Designing a minibinder against holo-[acyl-carrier-protein] synthase

The target is holo-[acyl-carrier-protein] synthase from Eubacteriales.

Target sequence: MRILSGTDIVDISRIDRSITRTGDAFINRCFTKSEQEYCDSLKGSRRMESYAARFAAKEAAGKALGTGIVNDGVSLTDIEVVRNEGSAPELVLHGRAREIAEDLHIVSISVSLSHDGGFAVAFCTMLAETP

Starting binder sequence: QEEEEEADKFIEKLLYLVVKVPRDFDDEEEERLYDFLNKLFEVFDELKKKNEKNGDFSVEELLEKAAEKMDEKEKKVFEKLMKYAQ

The predicted pose of the binder on its target:
């Protein structure tokens, strides 16, 4: 068994400006429809905090996979944060990210999100079985 | 269509870099990056429509056509951004 991990910190104001200045072109390339629906349901500062946390989660997961993000065919929407109301966030991998995780024998993924002081942070851990 | 997918991934990389841009971009430079990105999105959409089903386009074509719409300030900030991509 091997533990893989990644962390990232995102300036919420940069997410805010990216969304405000570029709109759907940014949002649709960086976030799945499900992520957008969840974030857009939130009020006040929570909306952009949640977008920023999800961006950080994607980078954290990319680091845990060992590829980074937007490399080796891994896109930002390949790494999806799923959250039902009242539950902890979870990561779901799609496309190339999922293929890499399968090649690494990933059997468990955990993510934790937080924000404070204008920054969002994500920490991602993965459990890999050794062949 | 395969080169179009590479162009789309290039745009995604630029958006990622803009979020992570180091502190040596001031507010004016950051605004020029968003102006550039919006022009790039316009050109991408135009190329996608013109090449729908039968055509393809490359990152080079995308950048050449976007450059026709950029002013010198936008070109300078794009070049600065690309240093971080290396």
């Amino acid at each position: 068994m091997r533990i893989l991990s990644g962390t990232d910190i995102v300036d919420i104001s940069r997410i805010d400006r990216s969304i405000t200045r570029t709109g759907d072109a940014f949002i649709n390339r960086c976030f799945t429809k499900s992520e957008q629906e969840y974030c857009d349901s939130l009020k006040g500062s929570r909306r952009m905090e949640s977008y920023a946390a999800r961006f950080a989660a994607k980078e954290a997961a990319g680091k845990a996979l060992g590829t980074g993000i937007v490399n080796d065919g891994v896109s930002l929407t390949d790494i999806e944060v799923v959250r039902n109301e009242g539950s902890a966030p979870e990561l779901v991998l799609h496309g190339r990210a999922r293929e890499i995780a399968e090649d690494l024998h990933i059997v468990s993924i955990s993510v934790s999100l937080s924000h404070d002081g204008g920054f969002a942070v994500a920490f991602c851990t993965m459990l890999a079985e050794t062949p | 269509q395969e080169e179009e997918e590479e162009a789309d991934k290039f745009i995604e990389k630029l958006l990622y870099l803009v979020v992570k841009v180091p502190r040596d971009f001031d507010d004016e430079e950051e605004e020029r990056l968003y102006d550039f990105l919006n022009k790039l999105f316009e050109v991408f959409d135009e190329l996608k429509k013109k090449n729908e089903k039968n055509g393809d386009f490359s990152v080079e074509e995308l950048l050449e056509k976007a450059a026709e719409k950029m002013d010198e300030k936008e070109k300078k900030v794009f070049e600065k951004l690309m240093k971080y991509a290396q």

All structures here are computed, and every effect on binding is inferred from those models rather than measured.

1. The first candidate carries L37A, in the binder's second helix, where Leu37 rests against target Thr22. It ranks worse than the starting design, which remains the incumbent. Alanine hardly reaches the threonine, and binder Phe41 loses its contact with target Arg29. A methyl group is probably too small to fill the space the leucine occupied.

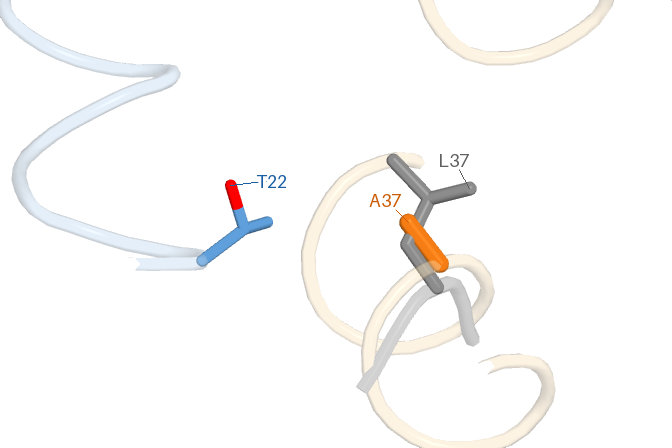
L37A beside target Thr22, with the old side chain in gray, the new one in orange and the target in blue. In every panel, a dashed line is a polar contact in that particular model; the text counts only contacts that most of the models share.

2. V18I and V21S lie near the end of the binder's first helix and in the following loop. Val18 hydrogen-bonds to target Arg14 through its backbone, and Val21 lies against the same arginine. Predicted affinity is essentially unchanged, so the incumbent stays. Ile18 only grazes target Arg14 and Ser18, while Ser21 now supplies a backbone hydrogen bond to Arg14. Binder Lys20 gains contact with target Phe55, but binder Arg23 comes close to the like-charged Arg14. The gains and losses may simply cancel.

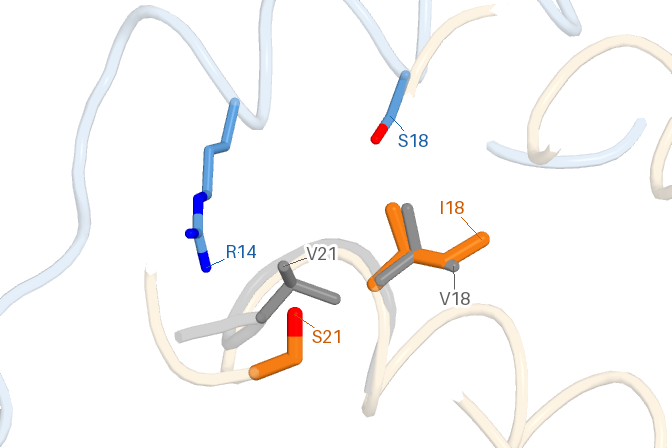
V18I and V21S with target Arg14 and Ser18.

3. L15M alters a first-helix leucine that contacts target Phe26, Arg29 and Cys30. The replacement is predicted to be neutral and is not kept. Methionine holds on to Phe26 and Arg29 but loses Cys30, suggesting that another nonpolar side chain of similar size can do most of the job.

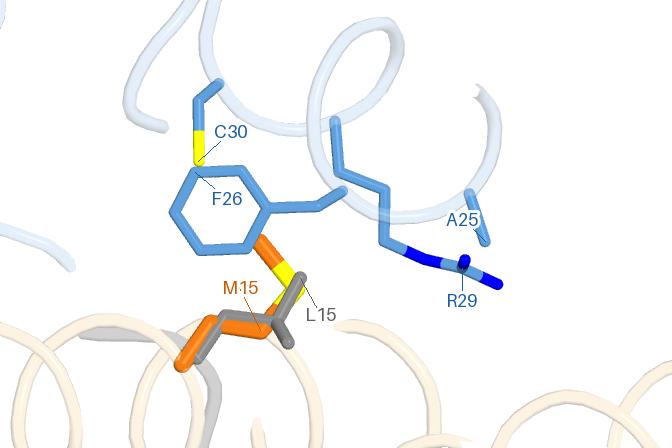
L15M among target Ala25, Phe26, Arg29 and Cys30.

4. K9L and E12Q sit a turn apart on the first helix. Lys9 only brushes target Gly73; Glu12 contacts target Val70, Ser75 and Leu76 and hydrogen-bonds to the Leu76 backbone. This candidate comes out ahead in the prediction and becomes the incumbent. Leu9 settles against Gly73 and Ser75, while Gln12 keeps the hydrogen bond and trades Val70 for target Arg29. Leucine may cover the target loop better than a flexible lysine, and a neutral amide is cheaper to bury than a carboxylate. Either replacement could account for the gain.

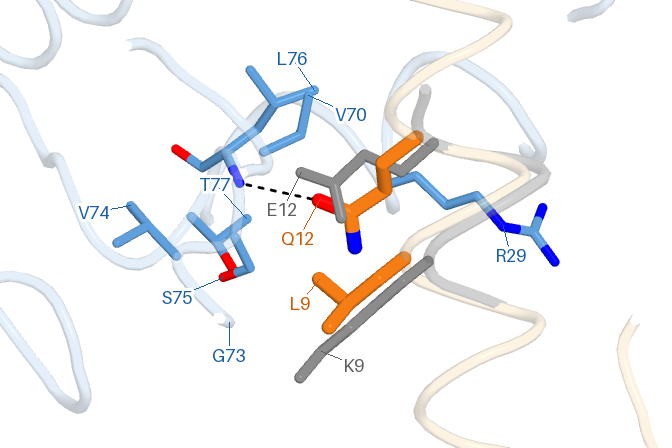
K9L and E12Q with target Arg29, Val70, Gly73, Ser75 and Leu76.

5. L9A shortens the new leucine lying on target Gly73 and Ser75, and F44Y adds a hydroxyl to a second-helix ring at the fringe of target Arg29. Predicted affinity is lower, and neither is kept. Ala9 has no consistent contact with the target, and Tyr44 is as peripheral as the phenylalanine was. Binder Gln12 also shifts from Arg29 to target Val70, and binder Tyr16 loses target Ile69. Uncovering the loop is the likelier cost, though the tyrosine is not tested alone.

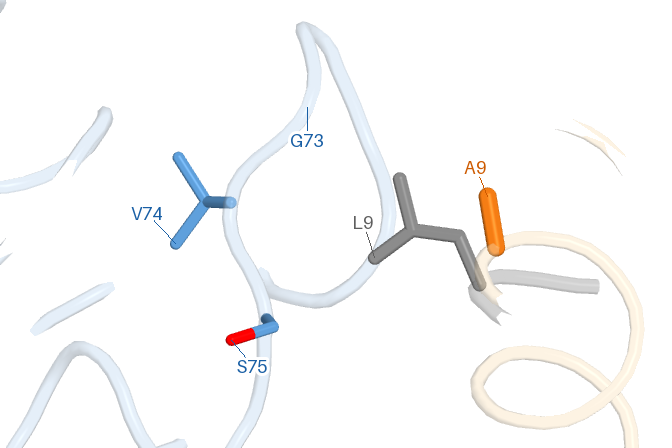
L9A with target Gly73, Val74 and Ser75.

6. Next come Q12R and Y16F. Gln12 sits among target Arg29, Ser75 and Leu76, bonded to the Leu76 backbone; Tyr16 contacts target Phe55, Glu59 and Ile69 and hydrogen-bonds to Glu59. The pair ranks worse and is dropped. Arg12 finds hydrogen bonds to Ser75 and the Arg29 backbone, but abandons Leu76 and puts its positive charge beside that of Arg29. Phe16 keeps the packing without the hydrogen bond. Repulsion and the loss of Leu76 are plausible causes, and the missing hydroxyl need not be to blame.

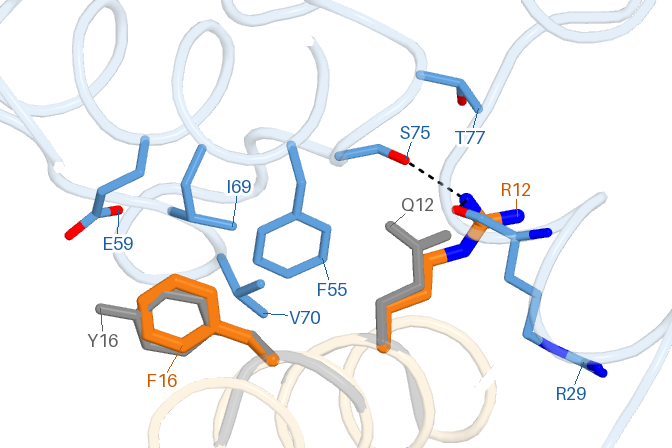
Q12R and Y16F with target Arg29, Phe55, Glu59, Ile69 and Ser75.

7. V21L enlarges the binder's loop valine, which in the incumbent lies against target Arg14 and hydrogen-bonds to it through the backbone. The replacement is predicted to be beneficial, and this candidate takes over as incumbent. Leu21 makes only glancing contact with Arg14, so the contacts do not explain the gain. An effect on the loop's shape is possible, but that is conjecture.

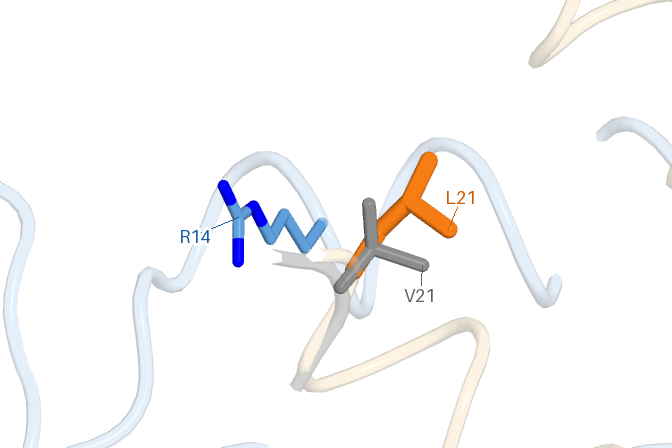
V21L next to target Arg14.

8. Q12N shortens the glutamine that reaches the backbone of target Leu76, and E30A removes a second-helix glutamate that forms a salt bridge with target Arg17. The candidate comes out behind in the prediction, leaving the incumbent in place. Asn12 hydrogen-bonds to target Arg29 but loses Ser75 and Leu76, probably because it is a methylene too short. Ala30 cannot form the salt bridge and only skims target Arg14. Either loss could matter.

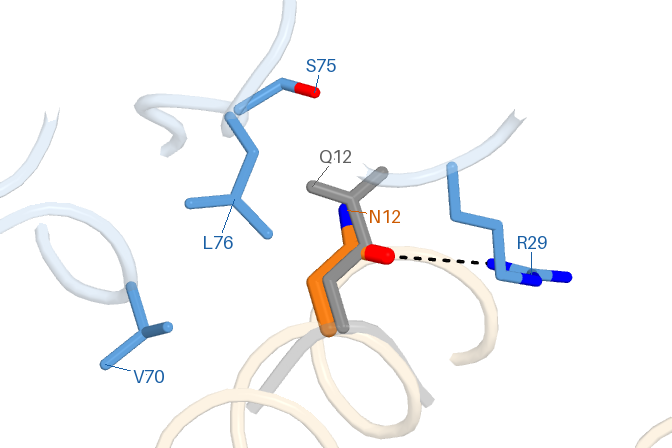
Q12N with target Arg29, Val70, Ser75 and Leu76.

9. Q12I puts a branched hydrocarbon in place of the same glutamine, while D35E lengthens a second-helix aspartate paired with target Arg21. Together they are predicted to be deleterious and are not carried forward. Ile12 contacts target Arg29, Val70 and Leu76 but has no polar group for the Leu76 backbone. Glu35 has the same charge as the aspartate yet loses the salt bridge, which suggests that reach matters here. With both polar links gone, the cost cannot be assigned to one.

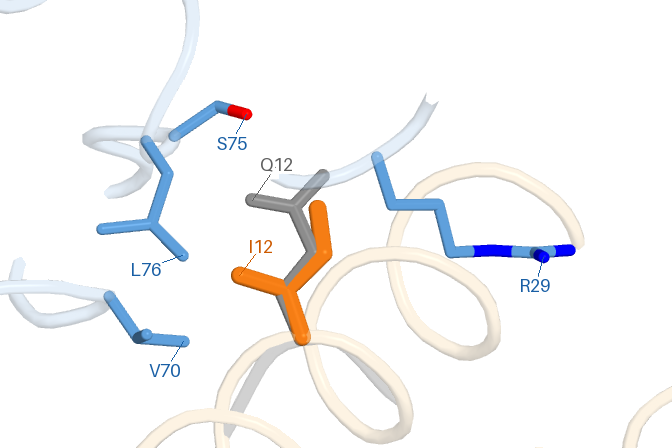
Q12I with target Arg29, Val70, Ser75 and Leu76.

10. E31D shortens another second-helix acid that forms a salt bridge with target Arg21. The candidate ranks level with the incumbent, which is retained. Asp31 preserves the bridge, so this position seems able to present its charge from either length of side chain.

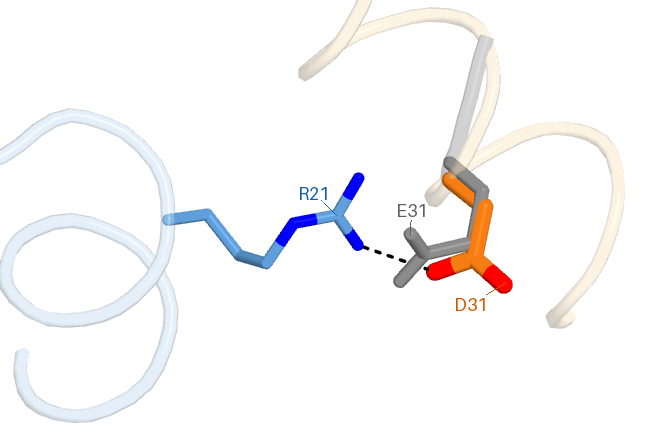
E31D with target Arg21.

11. K20N and L21D change neighbors where the first helix runs into the loop. Lys20 forms a salt bridge with target Asp8 and a hydrogen bond to the backbone of target Ile9; Leu21 just brushes target Arg14. Predicted affinity falls, and the incumbent stands. Asn20 exchanges both links to the target strand for a hydrogen bond to target Glu59, and Asp21 finds no stable partner despite the nearby arginine. Losing the lysine's reach and charge is a reasonable explanation, although this candidate also discards the leucine that helped earlier.

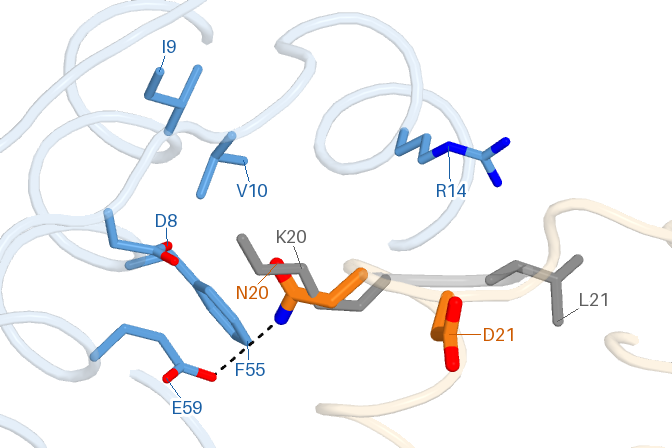
K20N and L21D with target Asp8, Ile9, Arg14 and Glu59.

12. K13M replaces a first-helix lysine lying on target Val70, and F41L a second-helix ring spanning target Thr22, Ala25 and Arg29. The prediction shows no real difference, so neither is adopted. Met13 still contacts Val70, suggesting that the lysine's hydrocarbon portion is what serves there. Leu41 keeps Thr22 and Ala25 but no longer reaches Arg29, a loss that appears tolerable in this combination.

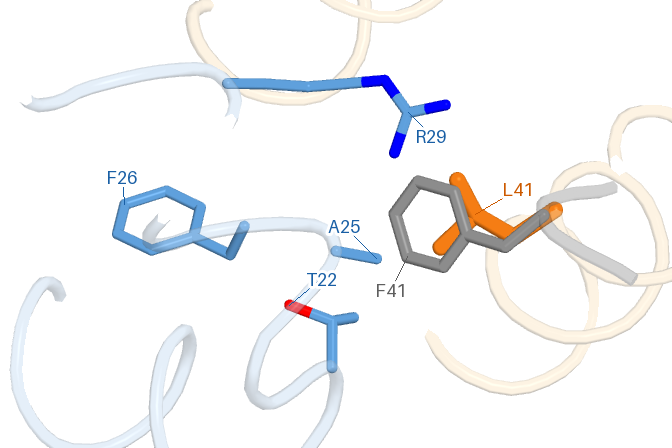
F41L with target Thr22, Ala25, Phe26 and Arg29.

13. Y16V removes the ring that contacts target Phe55, Glu59 and Ile69, along with its hydrogen bond to Glu59. It comes with K80R, in the binder's fourth helix, where the lysine makes no lasting target contact. Predicted affinity is higher, and both pass into the new incumbent. Val16 fits against target Phe55, Ile69 and Leu76, while Arg80 stays off the interface. Elsewhere, binder Gln12 picks up target Val70, the Val19 backbone bonds to target Arg14, and binder Arg23 forms a salt bridge with target Asp11. The smaller side chain may let the helix seat better on this nonpolar patch, though a contribution from Arg80 is not excluded.

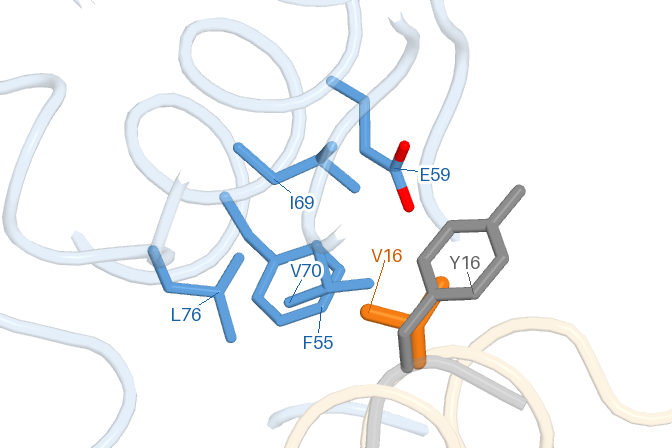
Y16V with target Phe55, Glu59, Ile69, Val70 and Leu76.

14. Y34F takes the hydroxyl from a second-helix tyrosine lying across target Arg17, Ser18, Arg21 and Thr22. It is predicted to be neutral, and the tyrosine stays. Phe34 keeps all of these but Thr22, and the bridge from binder Arg23 to target Asp11 disappears. The ring apparently does most of the work at this position.

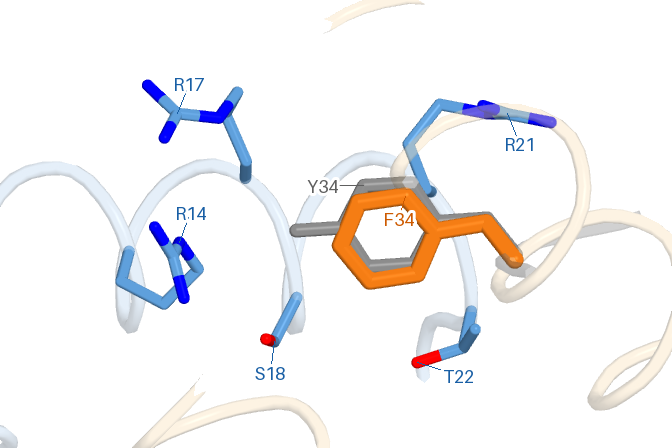
Y34F with target Arg17, Ser18, Arg21 and Thr22.

15. L21M changes the loop leucine, whose backbone now hydrogen-bonds to target Arg14, and Y34K replaces the ring lying across target Arg17 and Arg21 with a lysine. This candidate ranks worse and is set aside. Met21 keeps the hydrogen bond and adds packing against Arg14. Lys34 covers much the same surface as the ring but brings a positive charge close to Arg17, and binder Glu30 loses its salt bridge to Arg14. The lysine among arginines is the more obvious suspect, although the methionine may contribute.

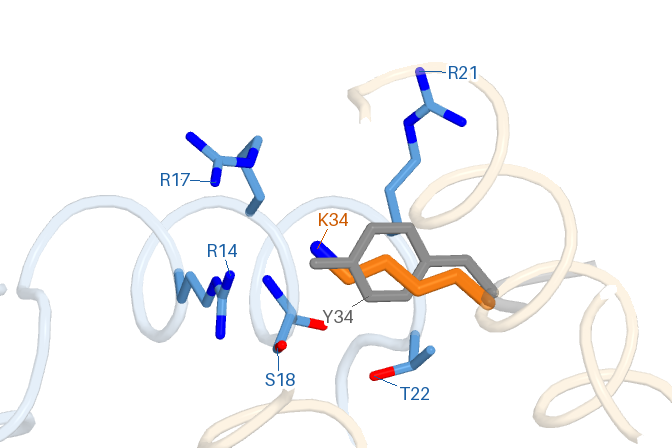
Y34K with target Arg14, Arg17, Ser18 and Arg21.

16. I11Y and V19Y place aromatic rings on the first helix. Ile11 touches target Arg29, and Val19 is nestled among target Arg14, Ile15, Phe26 and Phe55. Predicted affinity is far lower, so the incumbent holds. Tyr11 adds contact with target Ala25, while Tyr19 reaches target Val10 but loses Phe26. Binder Val16 comes away from target Phe55 and Leu76, and new polar links elsewhere do not compensate. The site at position 19 probably cannot take a ring without disturbing its neighbors, but Tyr11 may share the blame.

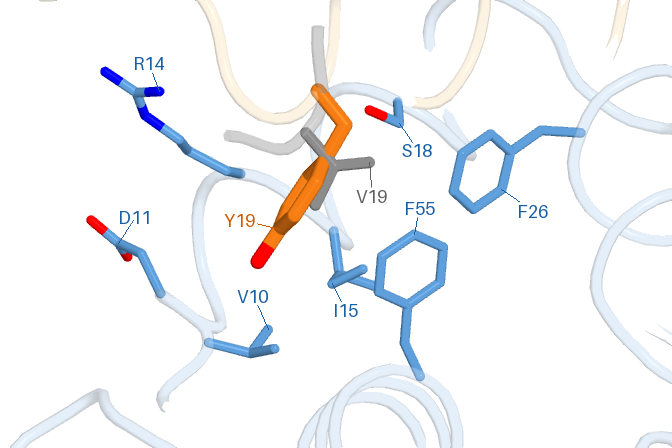
V19Y with target Val10, Arg14, Ile15, Phe26 and Phe55.

17. E30D and E31I alter adjacent acids on the second helix. Glu30 forms salt bridges with target Arg14 and Arg17, and Glu31 with target Arg21; they also pack against Arg14 and Arg21, respectively. The candidate comes out behind in the prediction and is not kept. Asp30 pairs with Arg14, Arg17 and Arg21 but loses the packing, and Ile31 scarcely meets Arg21. Binder Tyr34 and Leu37 also lose target Thr22. Since aspartate was tolerated at position 31, removing that charge is a plausible cost, as is the looser packing.

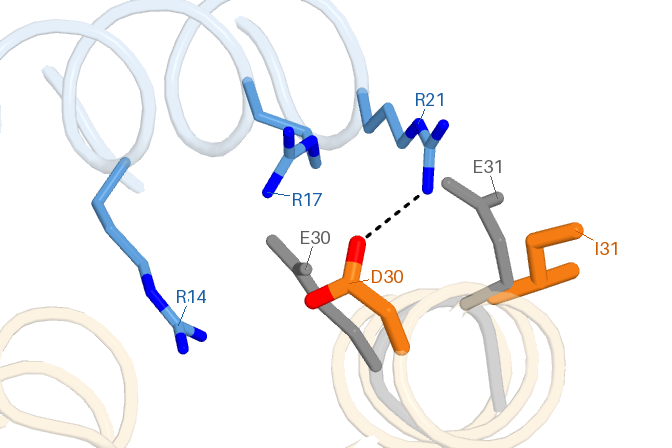
E30D and E31I with target Arg14, Arg17 and Arg21.

18. D8Q and V19Q introduce glutamines into the first helix. Asp8 forms a salt bridge with target Arg29, and Val19 occupies the site lined by target Ile15, Phe26 and Phe55. The replacements are predicted to be deleterious, and the incumbent is unchanged. Gln8 makes only a hydrogen bond to Arg29, although binder Asp45 now pairs with that arginine. Gln19 bonds to target Ser18 and the Ile15 backbone but, like the tyrosine, loses Phe26. The new hydrogen bonds may not repay the cost of burying an amide, and the change at position 8 could add to the loss.

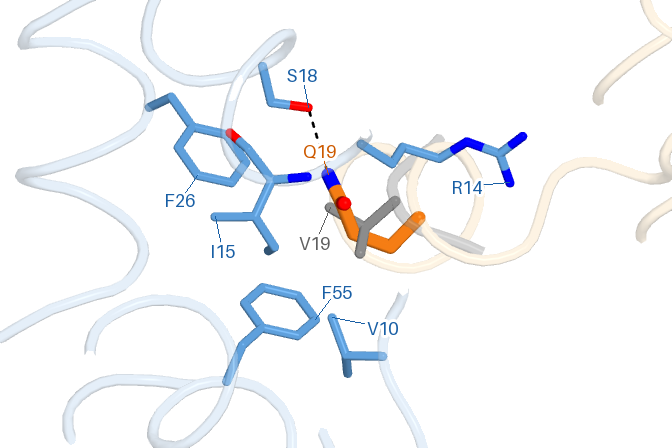
V19Q with target Arg14, Ile15, Ser18, Phe26 and Phe55.

The best design is candidate 13, which carries K9L, E12Q, Y16V, V21L and K80R and ranks far better than the starting design, with a confidently predicted interface.

Final binder sequence: QEEEEEADLFIQKLLVLVVKLPRDFDDEEEERLYDFLNKLFEVFDELKKKNEKNGDFSVEELLEKAAEKMDEKEKKVFERLMKYAQ

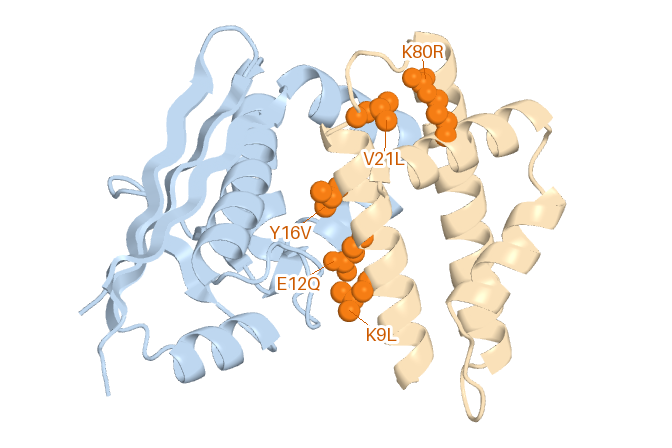
The final complex, with the target in pale blue, the binder in pale orange and the side chains that differ from the start as orange spheres.

For this target, the predictions favor a first helix with modest nonpolar side chains: leucine or methionine at binder position 15 against target Phe26, and valines at 16 and 19 against the patch formed by target Ile15, Phe26, Phe55, Ile69 and Leu76. Leucine at binder position 9 covers target Gly73 and Ser75, and glutamine at 12 has the length and polarity to bond to the Leu76 backbone. Binder Lys20 links to target Asp8 and Ile9, and leucine is preferred to valine at 21 for reasons the contacts leave unclear.

On the second helix, they favor an aromatic ring at 34 over target Arg17, Ser18 and Arg21, and a leucine at 37 against target Thr22. The target's arginines are best met by binder acids: Asp8 for Arg29, Glu30 for Arg14 and Arg17, and Asp35 with either acid at 31 for Arg21.

The predictions argue against positive charge at binder positions 12 and 34, a bulky or polar residue at 19, alanine at 9 or 37, and giving up Lys20 or those acids. Most of these preferences come from paired replacements, so they are less certain for any single position.